# Shaping an antibody against an archaeal Lrp/AsnC regulator

A histidine sits midway along a helix of the target, an archaeal Lrp/AsnC family transcriptional regulator, and both chains of the starting antibody Fv reach it. Every structure and binding outcome here is computed, not measured.

Target: MIDGTDKAIIQILEDNARASFLDVAKQLKISESTARKRIHNLESEGIIKKYSAIIEPVKVGYGSVALVGIDVISERFLSVAKALTEFDNVKFVATCTGDHMLMVEIWMEKPYELRNFISEKIAKLEGVIRTCPAIINEKLKG

Starting Fv: VH: QVQLVQSGAEVKKPGASVKVSCKASGYTSTYIIISWVRQAPGQGLEWMGWIILKNGNTNYAQKLQGRVTMTTDTSTSTAYMELRSLRSDDTAVYYCARRMGPMSQFFLLWGRGTLVTVSS VL: DIQMTQSPSSVSASVGDRVTITCRASQGIYDELAWYQQKPGKAPKLLIYAADLLKSGVPSRFSGSGSGTDFTLTISSLQPEDFATYYCQQGLEEPLTFGGGTKVEIK

Modelled complex:
């Protein structure tokens, strides 16, 4: 169970993953020892999974970014999901209800590379029924 | 349901190499830090380094730099540790362990160990 | 490198006894210390992390204390299943280092 202090720590780290134990302690007016122990416990419980930067894709050479809905025959669902997680340029994989069974976010340098990746790598995975790409023009949050 | 499954015992001659595997069974997340720790017979524990399962980034103990290579196979969720130019004092049980987290350098979950015996 | 010194190297105790094991770091490590239990032929098992936080599922008879350089593992009432070797480990900086171990033997 997490309490109000844990929630505040999580929010600080969501806003600035580079915050040190001391920075967190100062912001919350708690001891550094308390911040340290709380963060270790949040990692131990799996509440904090990892720390990451949020990257602007175009500024690092990824000119084509898409969300892709993927429909899969039921018996292949888990194997397709696992295969999707293994592509380095697939930045997000989720299982979903609604219009699609899987949603992925794909980063590619050029639009033709994105189309080829979808047609030659994803659509050819055994059990994939359909792919439904949506090109991201601009992420306004996240 | 989550466990680390290691390859079986090995007997090697001095100068040979050994490659130990560690499969992360039952995990759904691809971001896992696998650490390697060895224990010579009747001795304590010695940290060897770590590898990030998803991307293969490594850091090796300075003492072993040049002799150790750690790799991953993300399709099978398996980490490998290869130790080259084996000596008799490399005889040990080799453990893989999951690190608790990026800020938490403690060993949350351990494999059962792989005995590597180096003898002439 | 941060060196970890455990004492005693072994202790004989009876079921029900209070057992205390100490661990000293060669420099300050804040509370970045873990304790492990290892039974013969088995992998180590995490008991305590961050000096005094009990790992989920570990019996409450185990407790940790200390900060800086001096740390203590206490077993408040020794049970037959506590026969094992106990190791401390600093998690502050690489190379991550372990104490030499303390063997707890049941009288």
């Amino acid at each position: 169970m997490i309490d109000g202090t844990d929630k505040a720590i999580i929010q600080i780290l969501e806003d600035n993953a580079r915050a040190s134990f001391l920075d967190v302690a100062k912001q919350l007016k708690i001891s550094e020892s308390t911040a340290r122990k709380r963060i270790h416990n949040l990692e131990s419980e799996g509440i904090i999974k990892k720390y990451s930067a949020i990257i602007e894709p175009v500024k690092v050479g990824y000119g084509s970014v898409a969300l892709v809905g993927i429909d899969v025959i039921s018996e292949r669902f888990l194997s397709v999901a696992k295969a999707l997680t293994e592509f380095d340029n697939v930045k997000f994989v989720a299982t979903c209800t609604g219009d699609h069974m899987l949603m992925v976010e794909i980063w590619m340098e050029k639009p033709y590379e994105l189309r080829n990746f979808i047609s030659e790598k994803i659509a050819k995975l055994e059990g994939v029924i359909r792919t439904c790409p949506a090109i991201i023009n601009e992420k306004l949050k996240g | 349901q989550v466990q680390l499954v290691q390859s079986g015992a090995e007997v090697k001659k001095p100068g040979a190499s050994v490659k130990v595997s560690c499969k992360a069974s039952g995990y759904t997340s691809t971001y896992i830090i696998i650490s390697w720790v060895r224990q010579a017979p009747g001795q304590g524990l010695e940290w060897m380094g770590w590898i990030i399962l998803k991307n293969g980034n490594t850091n090796y103990a300075q003492k072993l730099q040049g002799r150790v290579t750690m790799t991953t196979d993300t399709s099978t969720s398996t980490a490998y540790m290869e130790l080259r130019s084996l000596r008799s004092d490399d005889t040990a049980v080799y453990y893989c362990a999951r690190r608790m987290g990026p800020m938490s350098q403690f060993f949350l979950l351990w494999g059962r160990g792989t005995l590597v015996t180096v003898s002439s | 490198d941060i060196q970890m010194t455990q004492s005693p190297s072994s202790v004989s105790a009876s079921v029900g006894d209070r057992v205390t094991i100490t661990c000293r770091a060669s420099q300050g490590i804040y509370d970045e210390l873990a304790w492990y239990q290892q039974k013969p032929g088995k992998a180590p098992k995490l008991l305590i992390y961050a000096a005094d936080l009990l790992k989920s599922g570990v019996p409450s008879r185990f407790s940790g204390s200390g900060s800086g350089t001096d740390f203590t593992l206490t077993i408040s009432s020794l049970q037959p299943e506590d026969f094992a070797t106990y190791y401390c480990q600093q998690g502050l900086e690489e190379p991550l280092t372990f104490g030499g171990g303390t063997k707890v033997e049941i009288k």

Antibody residues carry H: or L: for heavy or light chain and are numbered sequentially along each chain. Unprefixed residues, such as that histidine, H40, are the target's. Each variant is made from and compared with the template, the best design so far.

## 1. What do H:G101S, H:P102V and L:Y49F do together?

They are predicted to be very damaging. In the template, CDR-H3's H:G101 grazes E43 and H:P102 rests against Y51, while framework L:Y49 hydrogen-bonds to N41. The variant cannot be placed reliably. Replacing glycine and proline may reshape the loop, but no mutation is isolated.

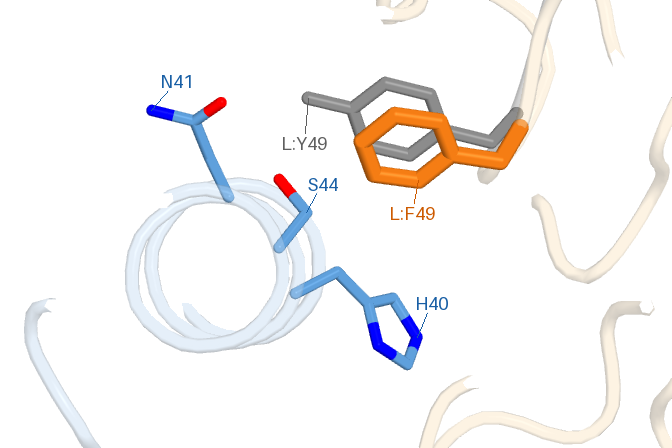
L:Y49F beside H40, N41 and S44, with the old side chain gray, the new one orange and target residues blue. Each close-up shows one of several predicted models, with close polar atoms joined by dashes; a bond that most other predictions lack is treated as absent in the text.

## 2. How does the Fv fare with H:Y31A, L:D31R and L:Y49R?

It is a far poorer predicted binder, with an uncertain pose. H:Y31 in CDR-H1 lay against K50, and L:D31 in CDR-L1 formed salt bridges with R36 and K37. Bringing arginines toward this positive helix plausibly causes repulsion.

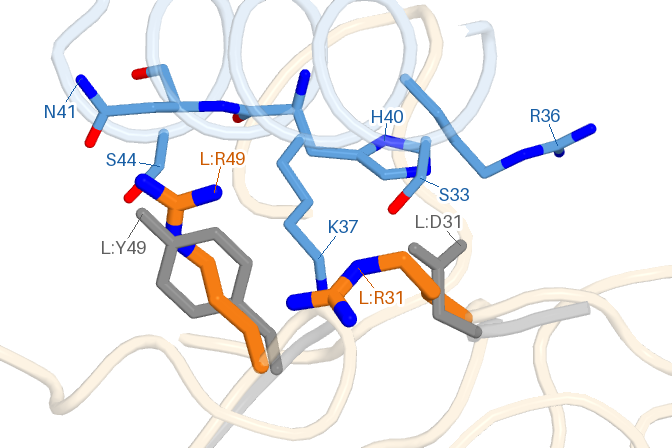
L:Y49R and L:D31R laid onto the template's pose near S33, R36, K37 and H40.

## 3. What if L:Y30K accompanies L:Y49F?

The pair is predicted to strengthen binding and becomes the template. L:K30 in CDR-L1 keeps the tyrosine's contact with R36, despite their like charges, and adds a salt bridge to the target's E32, a possible source of the gain. L:F49 loses the hydrogen bond to N41 but still covers H40, N41 and S44. This suggests that variant 1 suffered from its heavy-chain mutations.

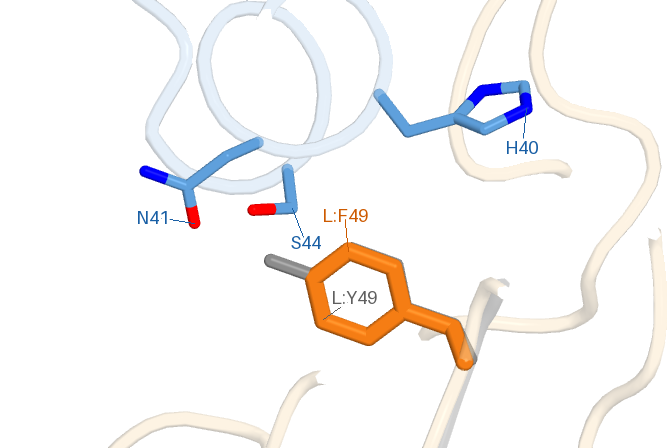
L:Y49F with H40, N41 and S44.

## 4. What comes of H:M103Y, L:E32D and L:D52I?

They are expected to hurt badly, and no dependable pose emerges. Previously H:M103 nestled against F21 and Y51, L:E32 hydrogen-bonded to H40, and L:D52 in CDR-L2 paired with K37. A shorter acid may fall short of H40, and isoleucine cannot form a salt bridge.

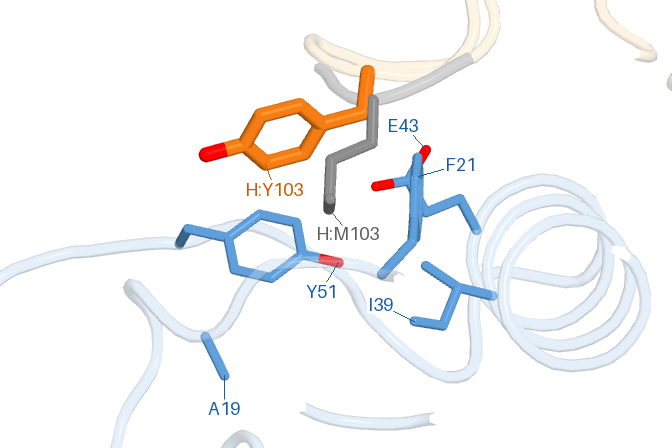
H:M103Y near F21, I39, E43 and Y51.

## 5. How do L:A50M and L:D52T affect binding?

They are predicted to weaken it greatly, leaving the binding mode unresolved. L:A50 only brushed K37 and H40, yet methionine may be too long for that space. Threonine also removes the charge that paired with K37.

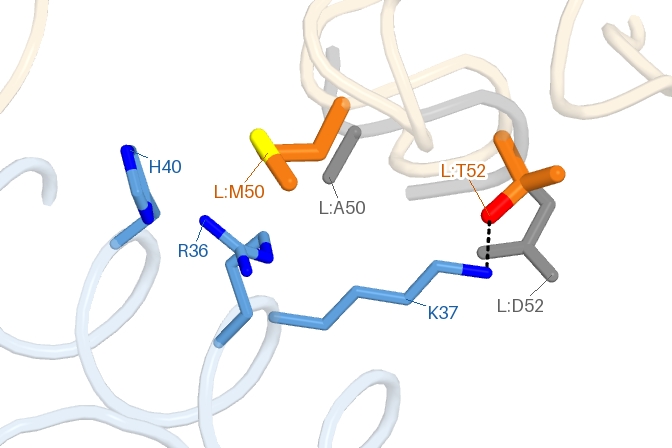
L:A50M and L:D52T near R36, K37 and H40.

## 6. What happens with H:Y31D, H:M100I and L:K30Y?

This variant is a much poorer predicted binder. H:D31 gains a salt bridge to K50, and H:I100 touches E43 as well as S44. However, restoring L:Y30 removes the bridge to the target's E32. H:S104 and H:F106 also lose close contact with H40, and L:F49 with N41, suggesting a looser fit along the helix.

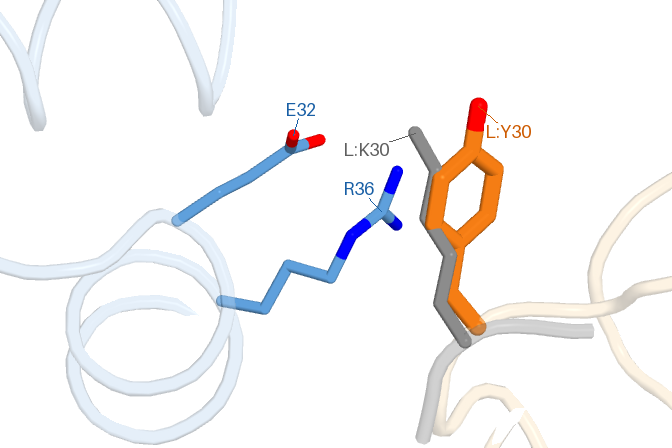
L:K30Y beside the target's E32 and R36.

## 7. What does H:Y31D do alone?

It is predicted to be tolerated, with no clear gain, so the template stays. Aspartate keeps the tyrosine's contact with K50 and adds a salt bridge, whose benefit may be offset by the cost of shedding water. Variant 6's loss therefore probably involves its other mutations.

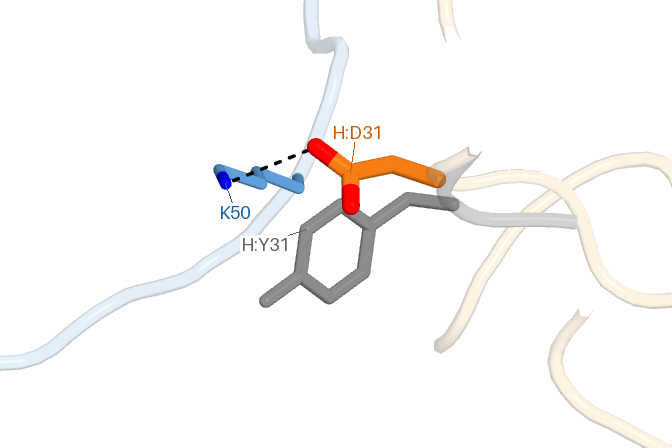
H:Y31D next to K50.

## 8. What is the effect of L:D31I?

It is predicted to be advantageous and is carried forward. Aspartate hydrogen-bonded to S33 and formed salt bridges with R36 and K37; isoleucine simply lies against these residues, while L:K30 eases off R36. Arginine and lysine have long hydrocarbon stems, and covering them may be worth more than pairing with their charged tips.

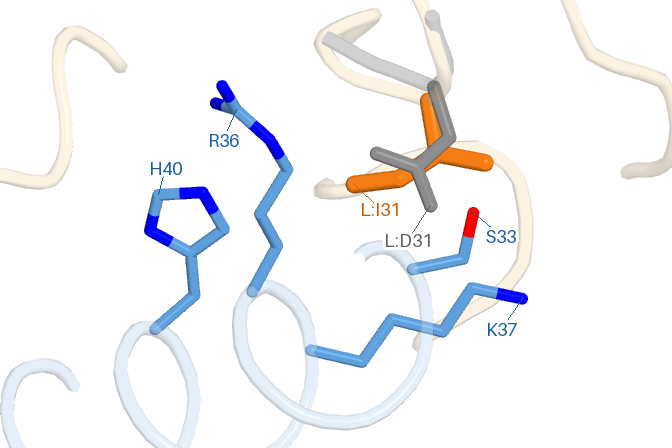
L:D31I among S33, R36, K37 and H40.

## 9. Where do H:P102D, L:I31L and L:L92P lead?

They lead to a poorer predicted binder. H:D102 adds hydrogen bonds involving backbone atoms at E43 and Y51, and L:L31 keeps isoleucine's partners. Proline in CDR-L3 loses leucine's faint contact with R36. H:S104 fits less closely against H40, as does L:E32 against R36, which may outweigh the new bonds.

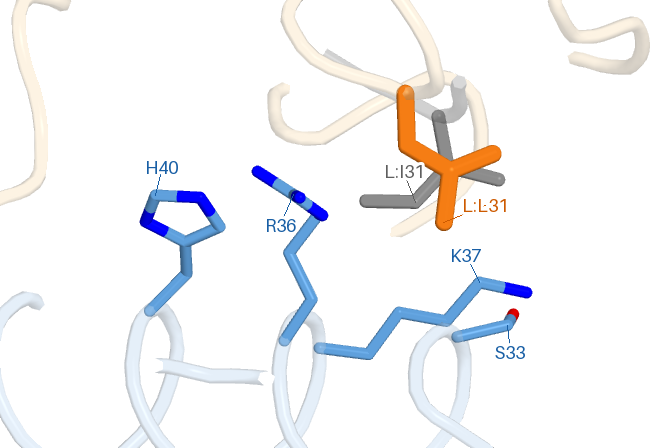
L:I31L with S33, R36, K37 and H40.

## 10. How do H:G101Y, L:A50E and L:L53E play out?

The combination is predicted to be severely damaging and yields no trustworthy complex. Glutamates might seem suited to K37, but one replaces the leucine that leaned on it. The other mutations put larger side chains where glycine and alanine skimmed the helix, so crowding is plausible.

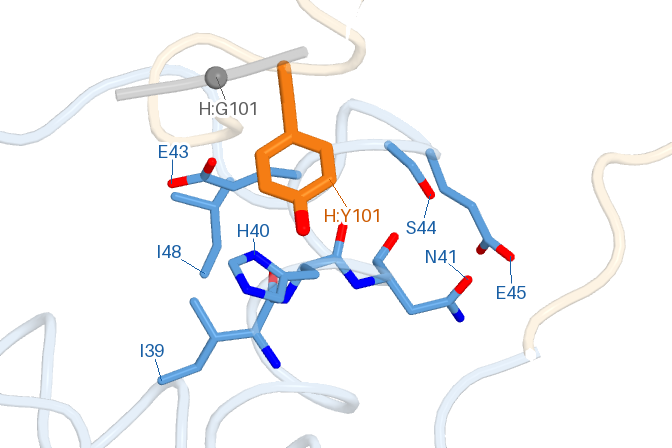
H:G101Y laid onto the template's pose near H40, E43 and S44.

## 11. What about H:Y27F, L:A50V and L:D52E?

Together they are expected to hurt. Position H:27 makes no lasting target contact with either ring. L:V50 presses on H40, and L:E52 keeps the K37 salt bridge with closer packing. However, H:F106 slips from H40 and L:E32 sits less snugly against R36, so added bulk may displace useful neighbours.

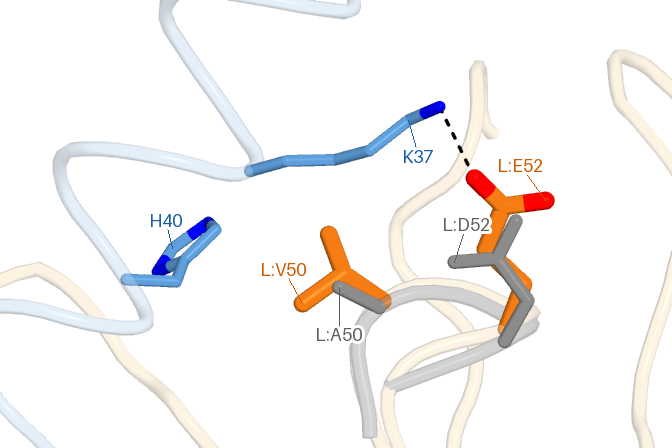
L:A50V and L:D52E beside K37 and H40.

## 12. What follows from H:Y31V, L:E32F and L:L92A?

Binding is predicted to weaken sharply, and the pose becomes uncertain. H:Y31 touched K50 and L:L92 grazed R36, but L:E32 is the likeliest loss: phenylalanine can form neither its salt bridge to R36 nor its hydrogen bond to H40.

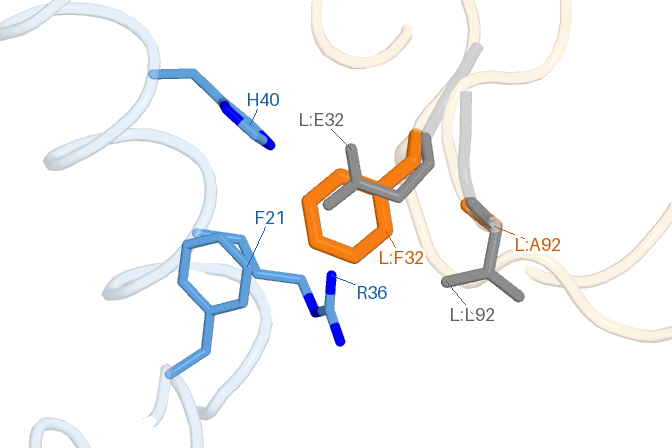
L:E32F and L:L92A laid onto the template's pose near F21, R36 and H40.

## 13. What does H:S104G change?

This single CDR-H3 mutation is predicted to be highly damaging. Serine fitted against H40 and E43 and hydrogen-bonded to both. Glycine keeps only the backbone bond to E43, and L:I31 loses contact with S33. The small hydroxyl side chain appears to anchor the loop on the helix.

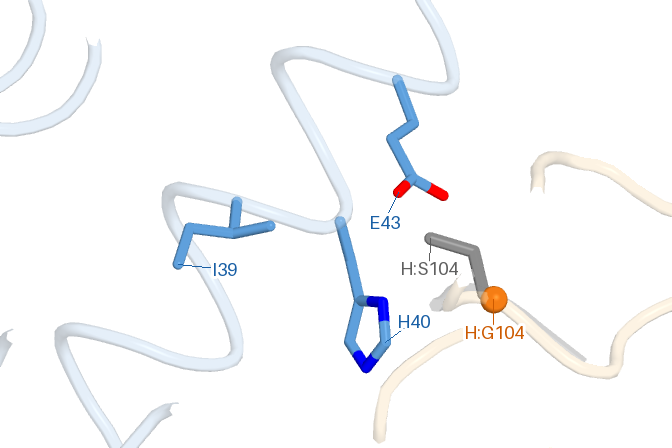
H:S104G beside I39, H40 and E43.

## 14. How does H:M103Y fare by itself?

It is predicted to weaken binding. Tyrosine retains methionine's contacts with F21, Y51 and E43 and adds a backbone hydrogen bond with H40. These contacts do not explain the loss, though a rigid ring may fit less comfortably than a flexible chain.

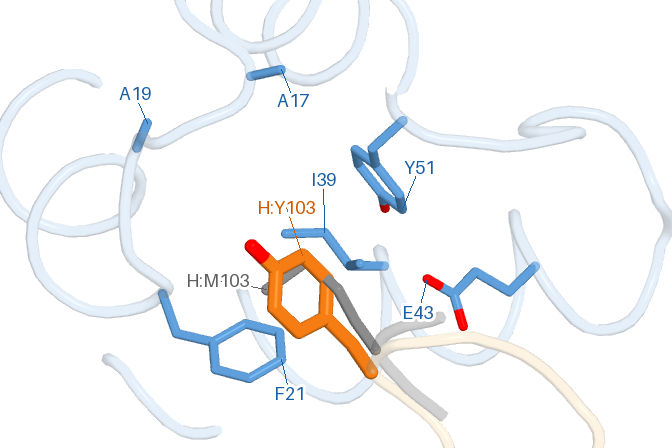
H:M103Y among F21, I39, E43 and Y51.

## 15. What results from H:Y27E?

It is predicted to be tolerated, leaving binding about the same, and is not kept. Neither side chain at this CDR-H1 position steadily engages the target, which probably explains the indifference.

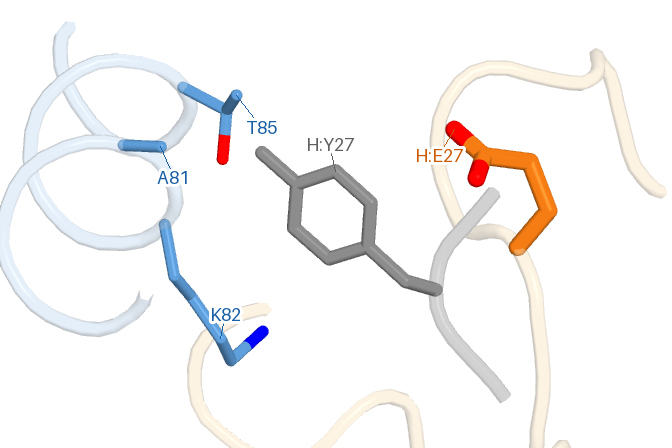
H:Y27E with the target's A81, K82 and T85.

## 16. What do H:Y31D, H:M103R and H:Q105R do in combination?

They are expected to help, and all enter the template. H:R103 keeps methionine's contacts with F21, Y51 and E43, and reaches further to hydrogen-bond with the backbone of A17 and A19. H:D31 pairs with K50 but was neutral alone, and position H:105 stays clear of the target. H:R103 is thus the likeliest contributor, though it is never tested singly.

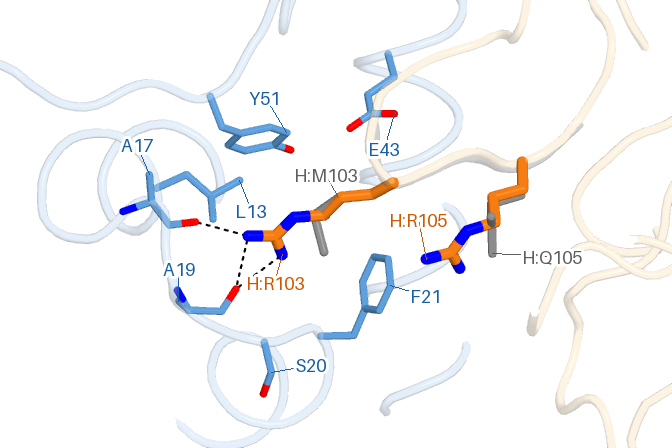
H:M103R and H:Q105R with A17, A19, F21, E43 and Y51.

## 17. What happens under H:M100I and H:R103Y?

The result is a far poorer predicted binder. H:Y103 adds contact with I39 and E43 and still bonds to the A19 backbone, but loses A17. H:I100 again touches E43 alongside S44. Tyrosine was already unfavorable in variant 14 and isoleucine featured in variant 6, so both may contribute.

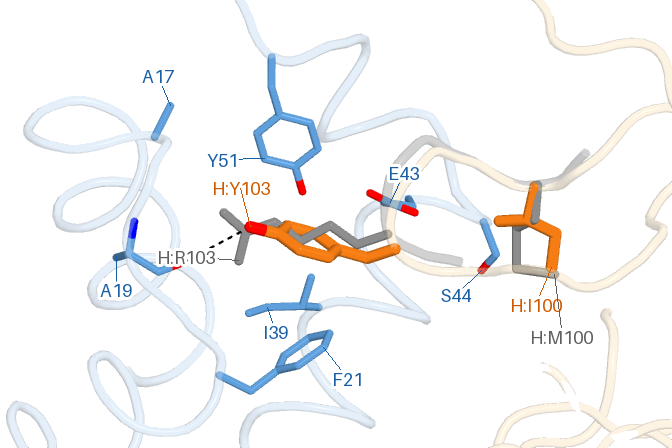
H:R103Y and H:M100I near A17, A19, F21, E43, S44 and Y51.

## What does this target want from a binder?

Variant 16 is the best design overall, a far better predicted binder than the start, with a confidently modelled interface. It carries H:Y31D, H:M103R, H:Q105R, L:Y30K, L:D31I and L:Y49F.

Final Fv: VH: QVQLVQSGAEVKKPGASVKVSCKASGYTSTDIIISWVRQAPGQGLEWMGWIILKNGNTNYAQKLQGRVTMTTDTSTSTAYMELRSLRSDDTAVYYCARRMGPRSRFFLLWGRGTLVTVSS VL: DIQMTQSPSSVSASVGDRVTITCRASQGIKIELAWYQQKPGKAPKLLIFAADLLKSGVPSRFSGSGSGTDFTLTISSLQPEDFATYYCQQGLEEPLTFGGGTKVEIK

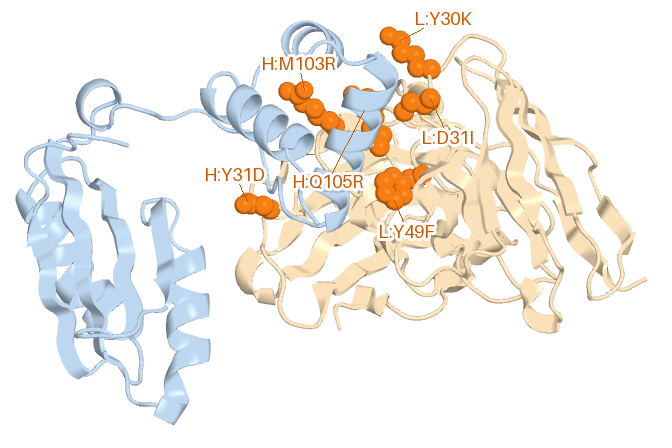
The final complex, with the target pale blue, the binder pale orange and side chains that differ from the start as orange spheres.

The predictions favor a close grip around H40: serine at H:104 bonding to H40 and E43, glutamate at L:32 engaging R36 and H40, and aromatic rings at H:106 and L:49. At H:103 they favor a long, flexible side chain that crosses F21 and Y51, apparently best with a tip that donates hydrogen bonds to the A17 and A19 backbone.

Beside R36 and K37, the preferred mix is isoleucine at L:31, leucine at L:53 and aspartate at L:52, with lysine at L:30 reaching the target's E32. H:27 appears permissive, and H:31 accepts tyrosine or aspartate.

The clearest things to avoid are glycine at H:104 and tyrosine at H:103. Enlarging L:A50, altering H:M100, H:G101 or H:P102, and placing arginines at L:31 and L:49 also look unfavorable, though only from combined mutations. Extra contacts alone do not ensure better predicted binding, especially when the fit around H40 loosens.